A nanobody against a helical face of a WXG100 protein

The binder covered a helical surface where leucines and aromatic side chains lay among glutamates and lysines. That surface belonged to a WXG100 family type VII secretion target from Arcobacteraceae, and the binder was a nanobody, numbered here sequentially rather than by an antibody scheme. All structures and outcomes were computed predictions, and none came from an experiment.

Target sequence: MSSQVFVNPEEIDRFIAEINNFLESLSSSTSRLNHSFETLADSWQDRKRHEFEEQYKELLQVLKQFENSSEEKVQHLNVLSHRAKDYLGS

Starting nanobody: QVQLVESGGGLVQAGGSLRLSCAASGRTFIRYTMGWFRQAPGKEREFVAAINRRGGSTYYADSVKGRFTISRDNAKNTVYLQMNSLKPEDTAVYYCAAHRGRLFNIFKELYDYWGQGTQVTVSS

A model of the two together, with the target as the first chain:
């Protein structure tokens, strides 16, 4: 009889926790970066300020999309973990 | 998808207080970071304050820090802005905004949903 391939739901749950911890760290780091940006922008008086601000907005848009994708993957992993537990526990 | 409606604006003398409310309807309010912006006549809409999804962390523009307090009640799907020590420069239309996720955003372009606004006028 060939072996069945199973995913370990406890390892899935640990990875989900690590991703959520990473996303919380990203959020707090972004808050600090926003404060630093505001200080820089308040004293920046030449034409290039606007160009840099647009580039900073683009960075934040990338981070927003990264968070959205990561949240979707966490949802899929949660489903996989629950299915694996149901399968193993029945 | 969320719909936002602000209320509580009005006329107040300098040094006074107002409390704004933002009622949210639609799915899963708890998944949204909420913010307040304001727009004075002839000016760009500017960031005022933001609060994370669970309400444990807040972020304020320097011009309002110490005077304004953002809060949320997830059971009532409502966000509040308590405005104390009001100044004439606080006169603006105040907008509630939302985006899905946990990042604090200080730019209006990163918020996906907006209310229609409520007027606050501070007389000297």

The nanobody's CDR3 loop supplied most of the initial contacts, with others from CDR2. Each mutant was built on the best design so far and compared with it.

The first mutant, p.Phe107Trp, was predicted to impair binding severely. In CDR3, Phe107 had nestled among the target's Phe37, Glu53, Tyr56, Lys57 and Leu60. With tryptophan, no reliable complex emerged, perhaps because the larger ring could not fit there.

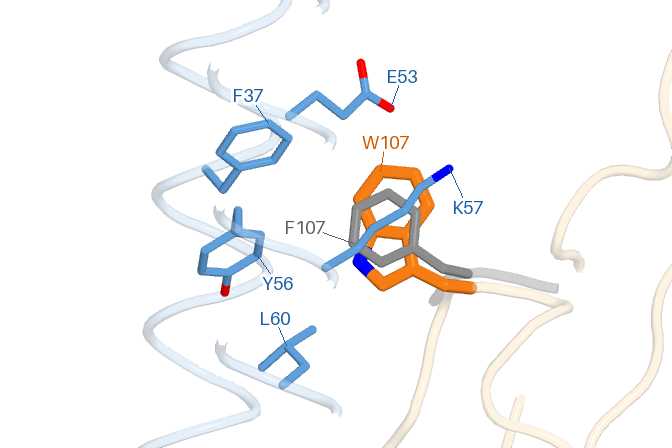
The change p.Phe107Trp beside target Phe37, Tyr56 and Leu60, with the old side chain gray, the new one orange and target residues blue. Each close-up shows one of several predicted models, with close polar atoms joined by dashes; only those that persist from model to model count as bonds in the text.

Further along CDR3, p.Leu110Met underperformed in silico. Leucine had rested against target Leu60 and Gln61, its backbone hydrogen-bonded to Lys64. Methionine kept all this and also reached Lys57, so lost contacts were not the explanation; its greater flexibility may have been a cost.

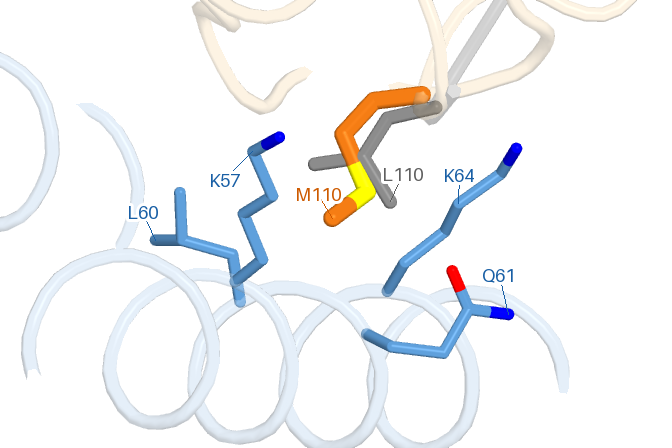
The change p.Leu110Met with target Lys57, Leu60, Gln61 and Lys64.

With p.Tyr59Gly in CDR2, the modelled interface deteriorated. Tyrosine had lain against target Ser31, Asn34, His35 and Glu38, hydrogen-bonding to the last two. Glycine made no lasting contact, suggesting that a ring with a hydroxyl suited this polar patch.

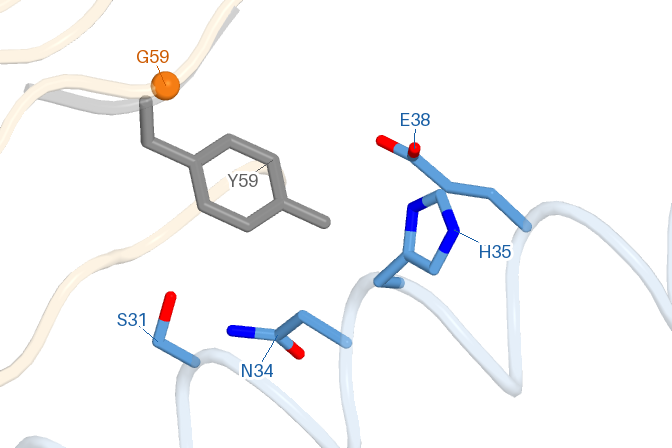
The change p.Tyr59Gly with target Ser31, Asn34, His35 and Glu38.

The predicted effect of p.Arg102Tyr was negative. This CDR3 arginine had formed salt bridges with target Glu24, Glu67 and Glu71, hydrogen-bonded to Asn20 and leaned on Leu23. Tyrosine retained only the backbone hydrogen bonds to Ser27 and Glu67. The binder's Arg100 picked up Glu71, apparently without making up the difference.

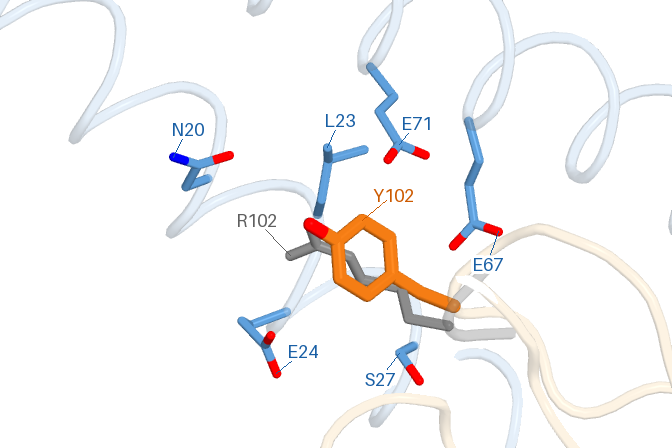
The change p.Arg102Tyr with target Glu24, Ser27, Glu67 and Glu71.

At the same position, p.Arg102Leu was predicted to weaken binding. Leucine kept the backbone bonds and touched target Glu24, but the salt bridges vanished, and the binder's Asp62 came near the like-charged Glu38 of the target. A hydrophobic side chain was probably a poor match for such acidic surroundings.

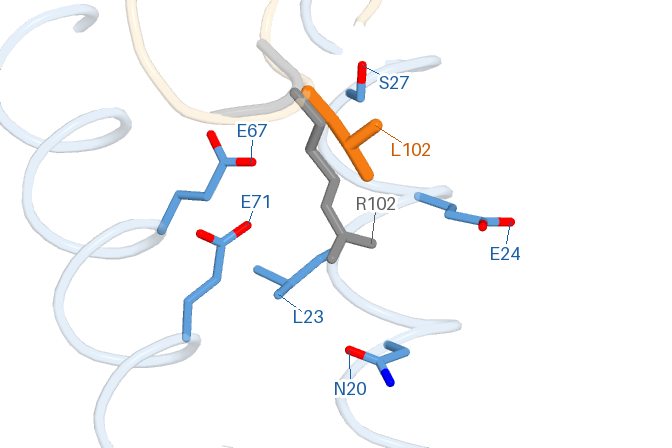
The change p.Arg102Leu with target Leu23, Glu24, Glu67 and Glu71.

Next came p.Phe107Leu, and the modelled interface deteriorated sharply. No dependable arrangement was found to replace the ring's contacts around target Phe37, Tyr56 and Leu60. Since both a smaller and a larger hydrophobic residue had fared badly, the site seemed to select for phenylalanine's particular size and shape.

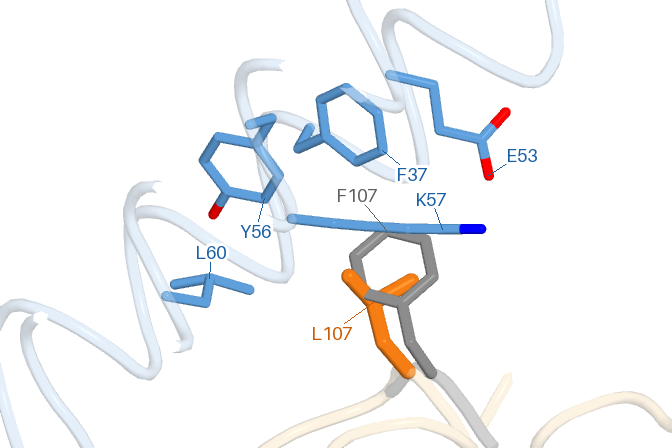
The change p.Phe107Leu with target Phe37, Tyr56, Lys57 and Leu60.

The mutant p.Leu110Gln underperformed by a wide margin in silico. A polar amide replaced the hydrocarbon that had covered target Leu60, and the nanobody could no longer be placed with confidence. Methionine had at least preserved the complex, so hydrophobic character probably mattered here.

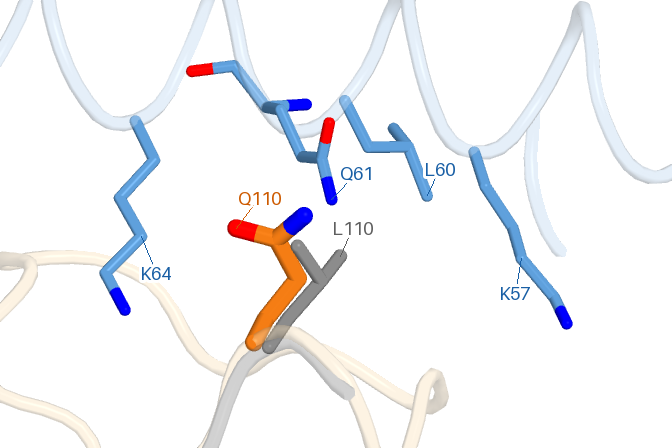
The change p.Leu110Gln, laid onto the earlier design's pose, with target Leu60, Gln61 and Lys64.

For p.Arg102Leu/p.Leu103Pro/p.Glu109Val, all in CDR3, the predicted effect was strongly negative. Leu103 had packed against target Leu26, Ser27 and Leu63, with a backbone hydrogen bond to Glu67, while Glu109 had paired with target Lys57. No credible complex remained. Proline restricts the backbone and lacks its amide hydrogen, and valine cannot form a salt bridge, but their shares of the damage could not be separated.

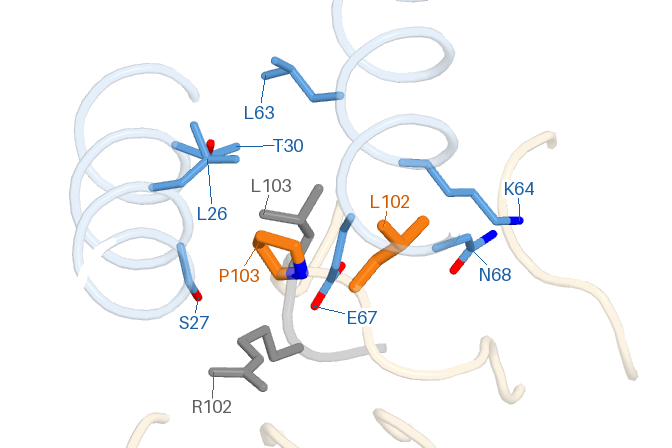
The changes p.Arg102Leu/p.Leu103Pro, laid onto the earlier design's pose, with target Leu26, Ser27, Leu63 and Glu67.

The combination p.Ile30Ser/p.Gly56Ser/p.Arg102Leu was predicted to impair binding. Binder positions 30 in CDR1 and 56 in CDR2 had no stable hold on the target before or after. Leu102 lay against target Leu23 and Glu67 without arginine's salt bridges, and since that change had been unfavorable alone, it was the likeliest cause.

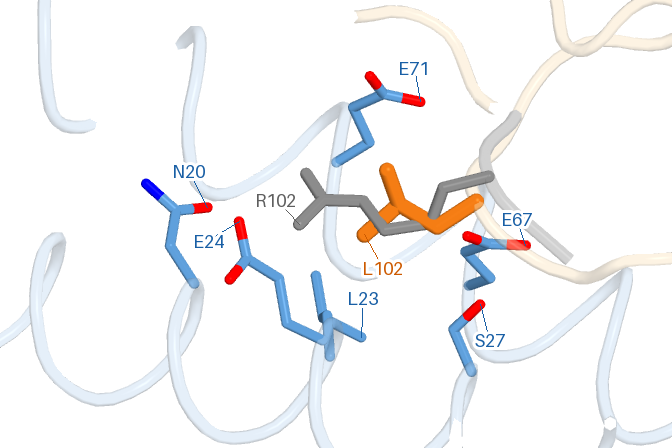
The change p.Arg102Leu with target Leu23, Glu24, Ser27 and Glu67.

The mutant p.Arg31His/p.Gly101Lys/p.Leu110Thr was predicted to weaken binding greatly. Arg31 in CDR1 had only grazed target Gln75, and Gly101 in CDR3 had only grazed Glu67. The mutant yielded no trustworthy complex. A small polar threonine facing target Leu60 fitted the pattern seen with glutamine, although the other changes could also have contributed.

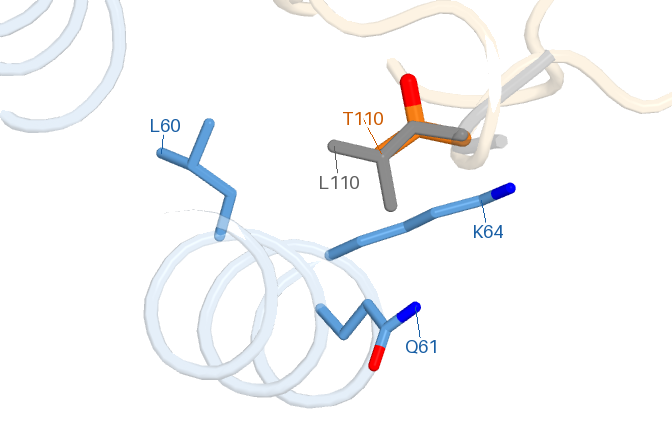
The change p.Leu110Thr, laid onto the earlier design's pose, with target Leu60, Gln61 and Lys64.

With p.Phe104Ile in CDR3, the modelled interface improved. Both residues hydrogen-bonded to target Asn34 through the backbone, so the contacts did not explain the gain. The smaller, beta-branched isoleucine may have supported the loop's shape better. This mutant became the best design so far.

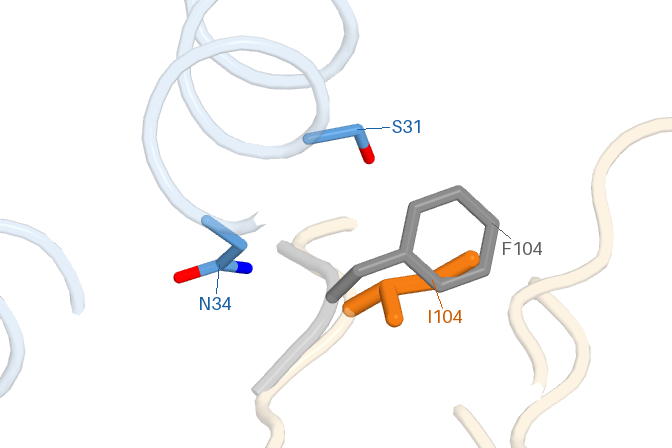
The change p.Phe104Ile with target Ser31 and Asn34.

On that background, p.Ser57Ile in CDR2 underperformed in silico. Serine had made no persistent contact, whereas isoleucine reached target Ser28. Elsewhere, the binder's Ile106 gained target Phe37 and its Arg102 stopped packing against target Glu24. A hydrophobic group against a polar serine may have offered little reward.

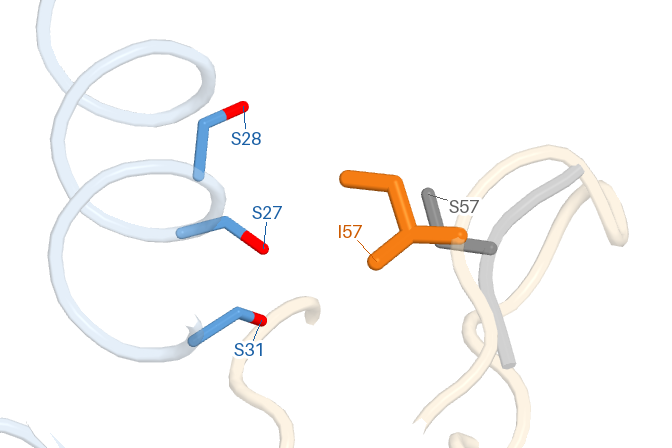
The change p.Ser57Ile with target Ser27, Ser28 and Ser31.

The mutant p.Gly56Ser/p.Arg102Asn/p.Asn105Leu was predicted to strengthen binding. Ser56 stayed clear of the target, and Asn102 gave up arginine's salt bridges, keeping only a backbone hydrogen bond to target Glu67. In CDR3, Asn105 had merely brushed target Leu60, whereas Leu105 packed against both Leu60 and Lys64; the binder's Ile106 also gained target Phe37.

Added hydrophobic packing was a plausible source of the gain, and a small polar residue may have suited position 102 better than leucine or tyrosine, but none of these changes was tested alone. All three were carried forward in the new best design so far.

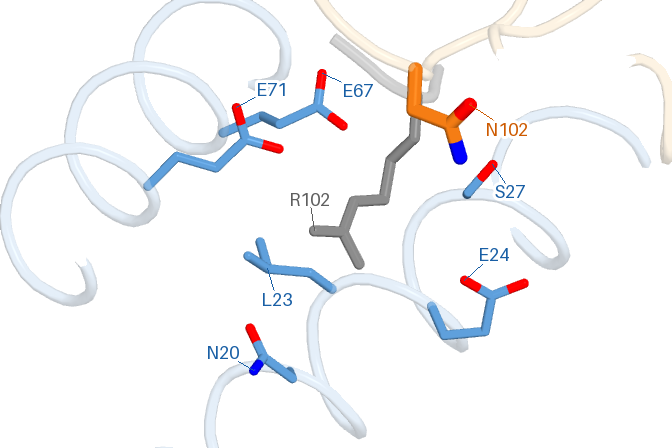
The change p.Arg102Asn with target Asn20, Glu24, Glu67 and Glu71.

The predicted effect of p.Arg31Leu/p.Asn102Leu/p.Ile104Leu was negative. The binder's Arg31 had by then formed a salt bridge with target Glu71, which leucine lost. Leu102 added contacts with target Leu23 and Ser27, Leu104 kept the backbone bond to Asn34, and the binder's Arg54 paired with target Glu24. Those gains seemingly fell short, although no single change could be blamed.

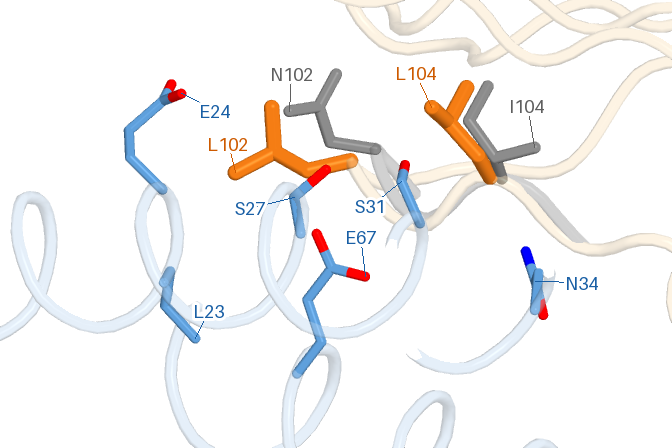
The changes p.Asn102Leu/p.Ile104Leu with target Leu23, Ser27, Asn34 and Glu67.

With p.Arg53Gly/p.Arg100Glu/p.Ile106Leu, predicted binding was essentially unchanged. Glycine removed a CDR2 salt bridge to target Glu71, and position 100 in CDR3 stayed at the fringe near target Asn68. Leu106 covered target Asn34, Phe37 and Glu38 as isoleucine had, while the binder's Leu105 and Phe107 lost target Leu60 and Glu53, respectively. The salt bridge thus looked dispensable in this combination, but the changes were not kept.

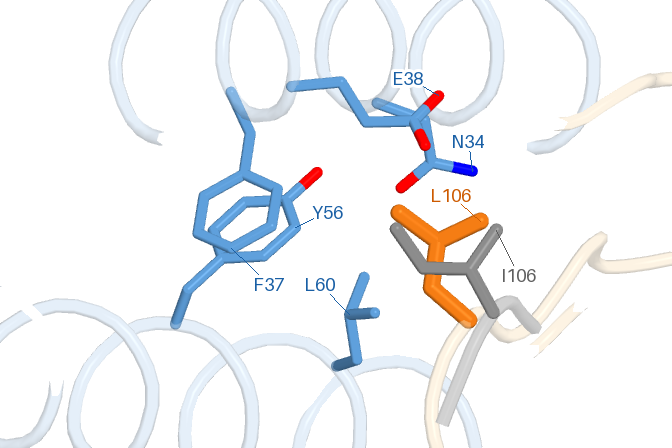
The change p.Ile106Leu with target Asn34, Phe37 and Glu38.

The single change p.Glu109Tyr was predicted to impair binding. Glutamate had both packed against target Lys57 and paired with its charge. Tyrosine kept the packing and hydrogen-bonded to that lysine's backbone, and the binder's Asn102 gained a bond to target Glu24. The lost charge pairing was presumably worth more.

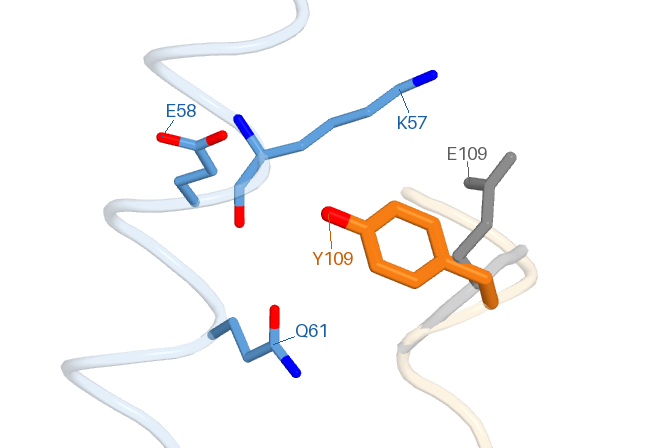
The change p.Glu109Tyr with target Lys57, Glu58 and Gln61.

With p.Arg53Leu/p.Gly101Ala/p.Ile104Val, the modelled interface deteriorated. Leu53 lost the salt bridge to target Glu71, Ala101 touched target Lys64 where glycine had skimmed Glu67 and Asn68, and Val104 kept the backbone bond to Asn34. Losing Arg53 had been tolerated in another combination, so the contacts pointed to no clear culprit.

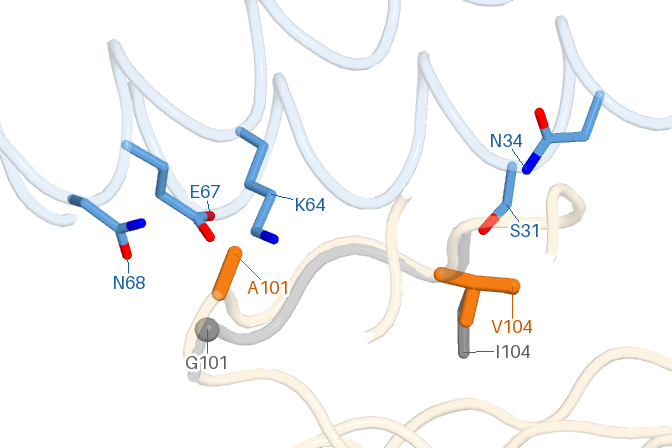
The changes p.Gly101Ala/p.Ile104Val with target Asn34, Lys64, Glu67 and Asn68.

The best design overall was therefore p.Gly56Ser/p.Arg102Asn/p.Phe104Ile/p.Asn105Leu. It far outperformed the starting nanobody in silico, and its interface was predicted with confidence.

Final nanobody: QVQLVESGGGLVQAGGSLRLSCAASGRTFIRYTMGWFRQAPGKEREFVAAINRRGSSTYYADSVKGRFTISRDNAKNTVYLQMNSLKPEDTAVYYCAAHRGNLILIFKELYDYWGQGTQVTVSS

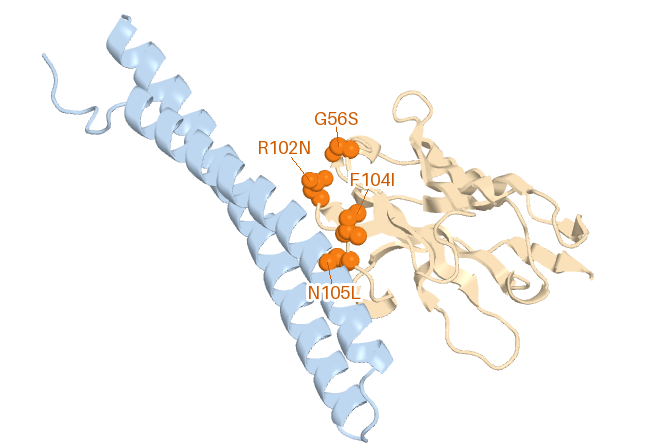
The whole final complex, with the target pale blue, the binder pale orange and side chains that differ from the start as orange spheres.

For this target, the predictions favored a hydrophobic CDR3 core. They preferred phenylalanine at binder position 107, against target Phe37, Tyr56 and Leu60, and leucine at 110, against Leu60 and Gln61. Isoleucine was favored over phenylalanine at 104. The best design also had leucines at 103 and 105 and isoleucine at 106, though their individual contributions were not isolated.

Around that core, the predictions favored the binder's Tyr59 against target His35 and Glu38, and its Glu109 opposite target Lys57. Binder Asp112 also paired with target Lys64, but was never varied. Position 102, facing the target's glutamates, appeared to want a polar residue: arginine, or asparagine alongside its companion changes. The predictions argued against resizing Phe107, putting a polar residue at 110, stripping away Tyr59 or the charge at 109, and placing leucine or tyrosine at 102. Extra contacts alone were no guarantee of better predicted binding.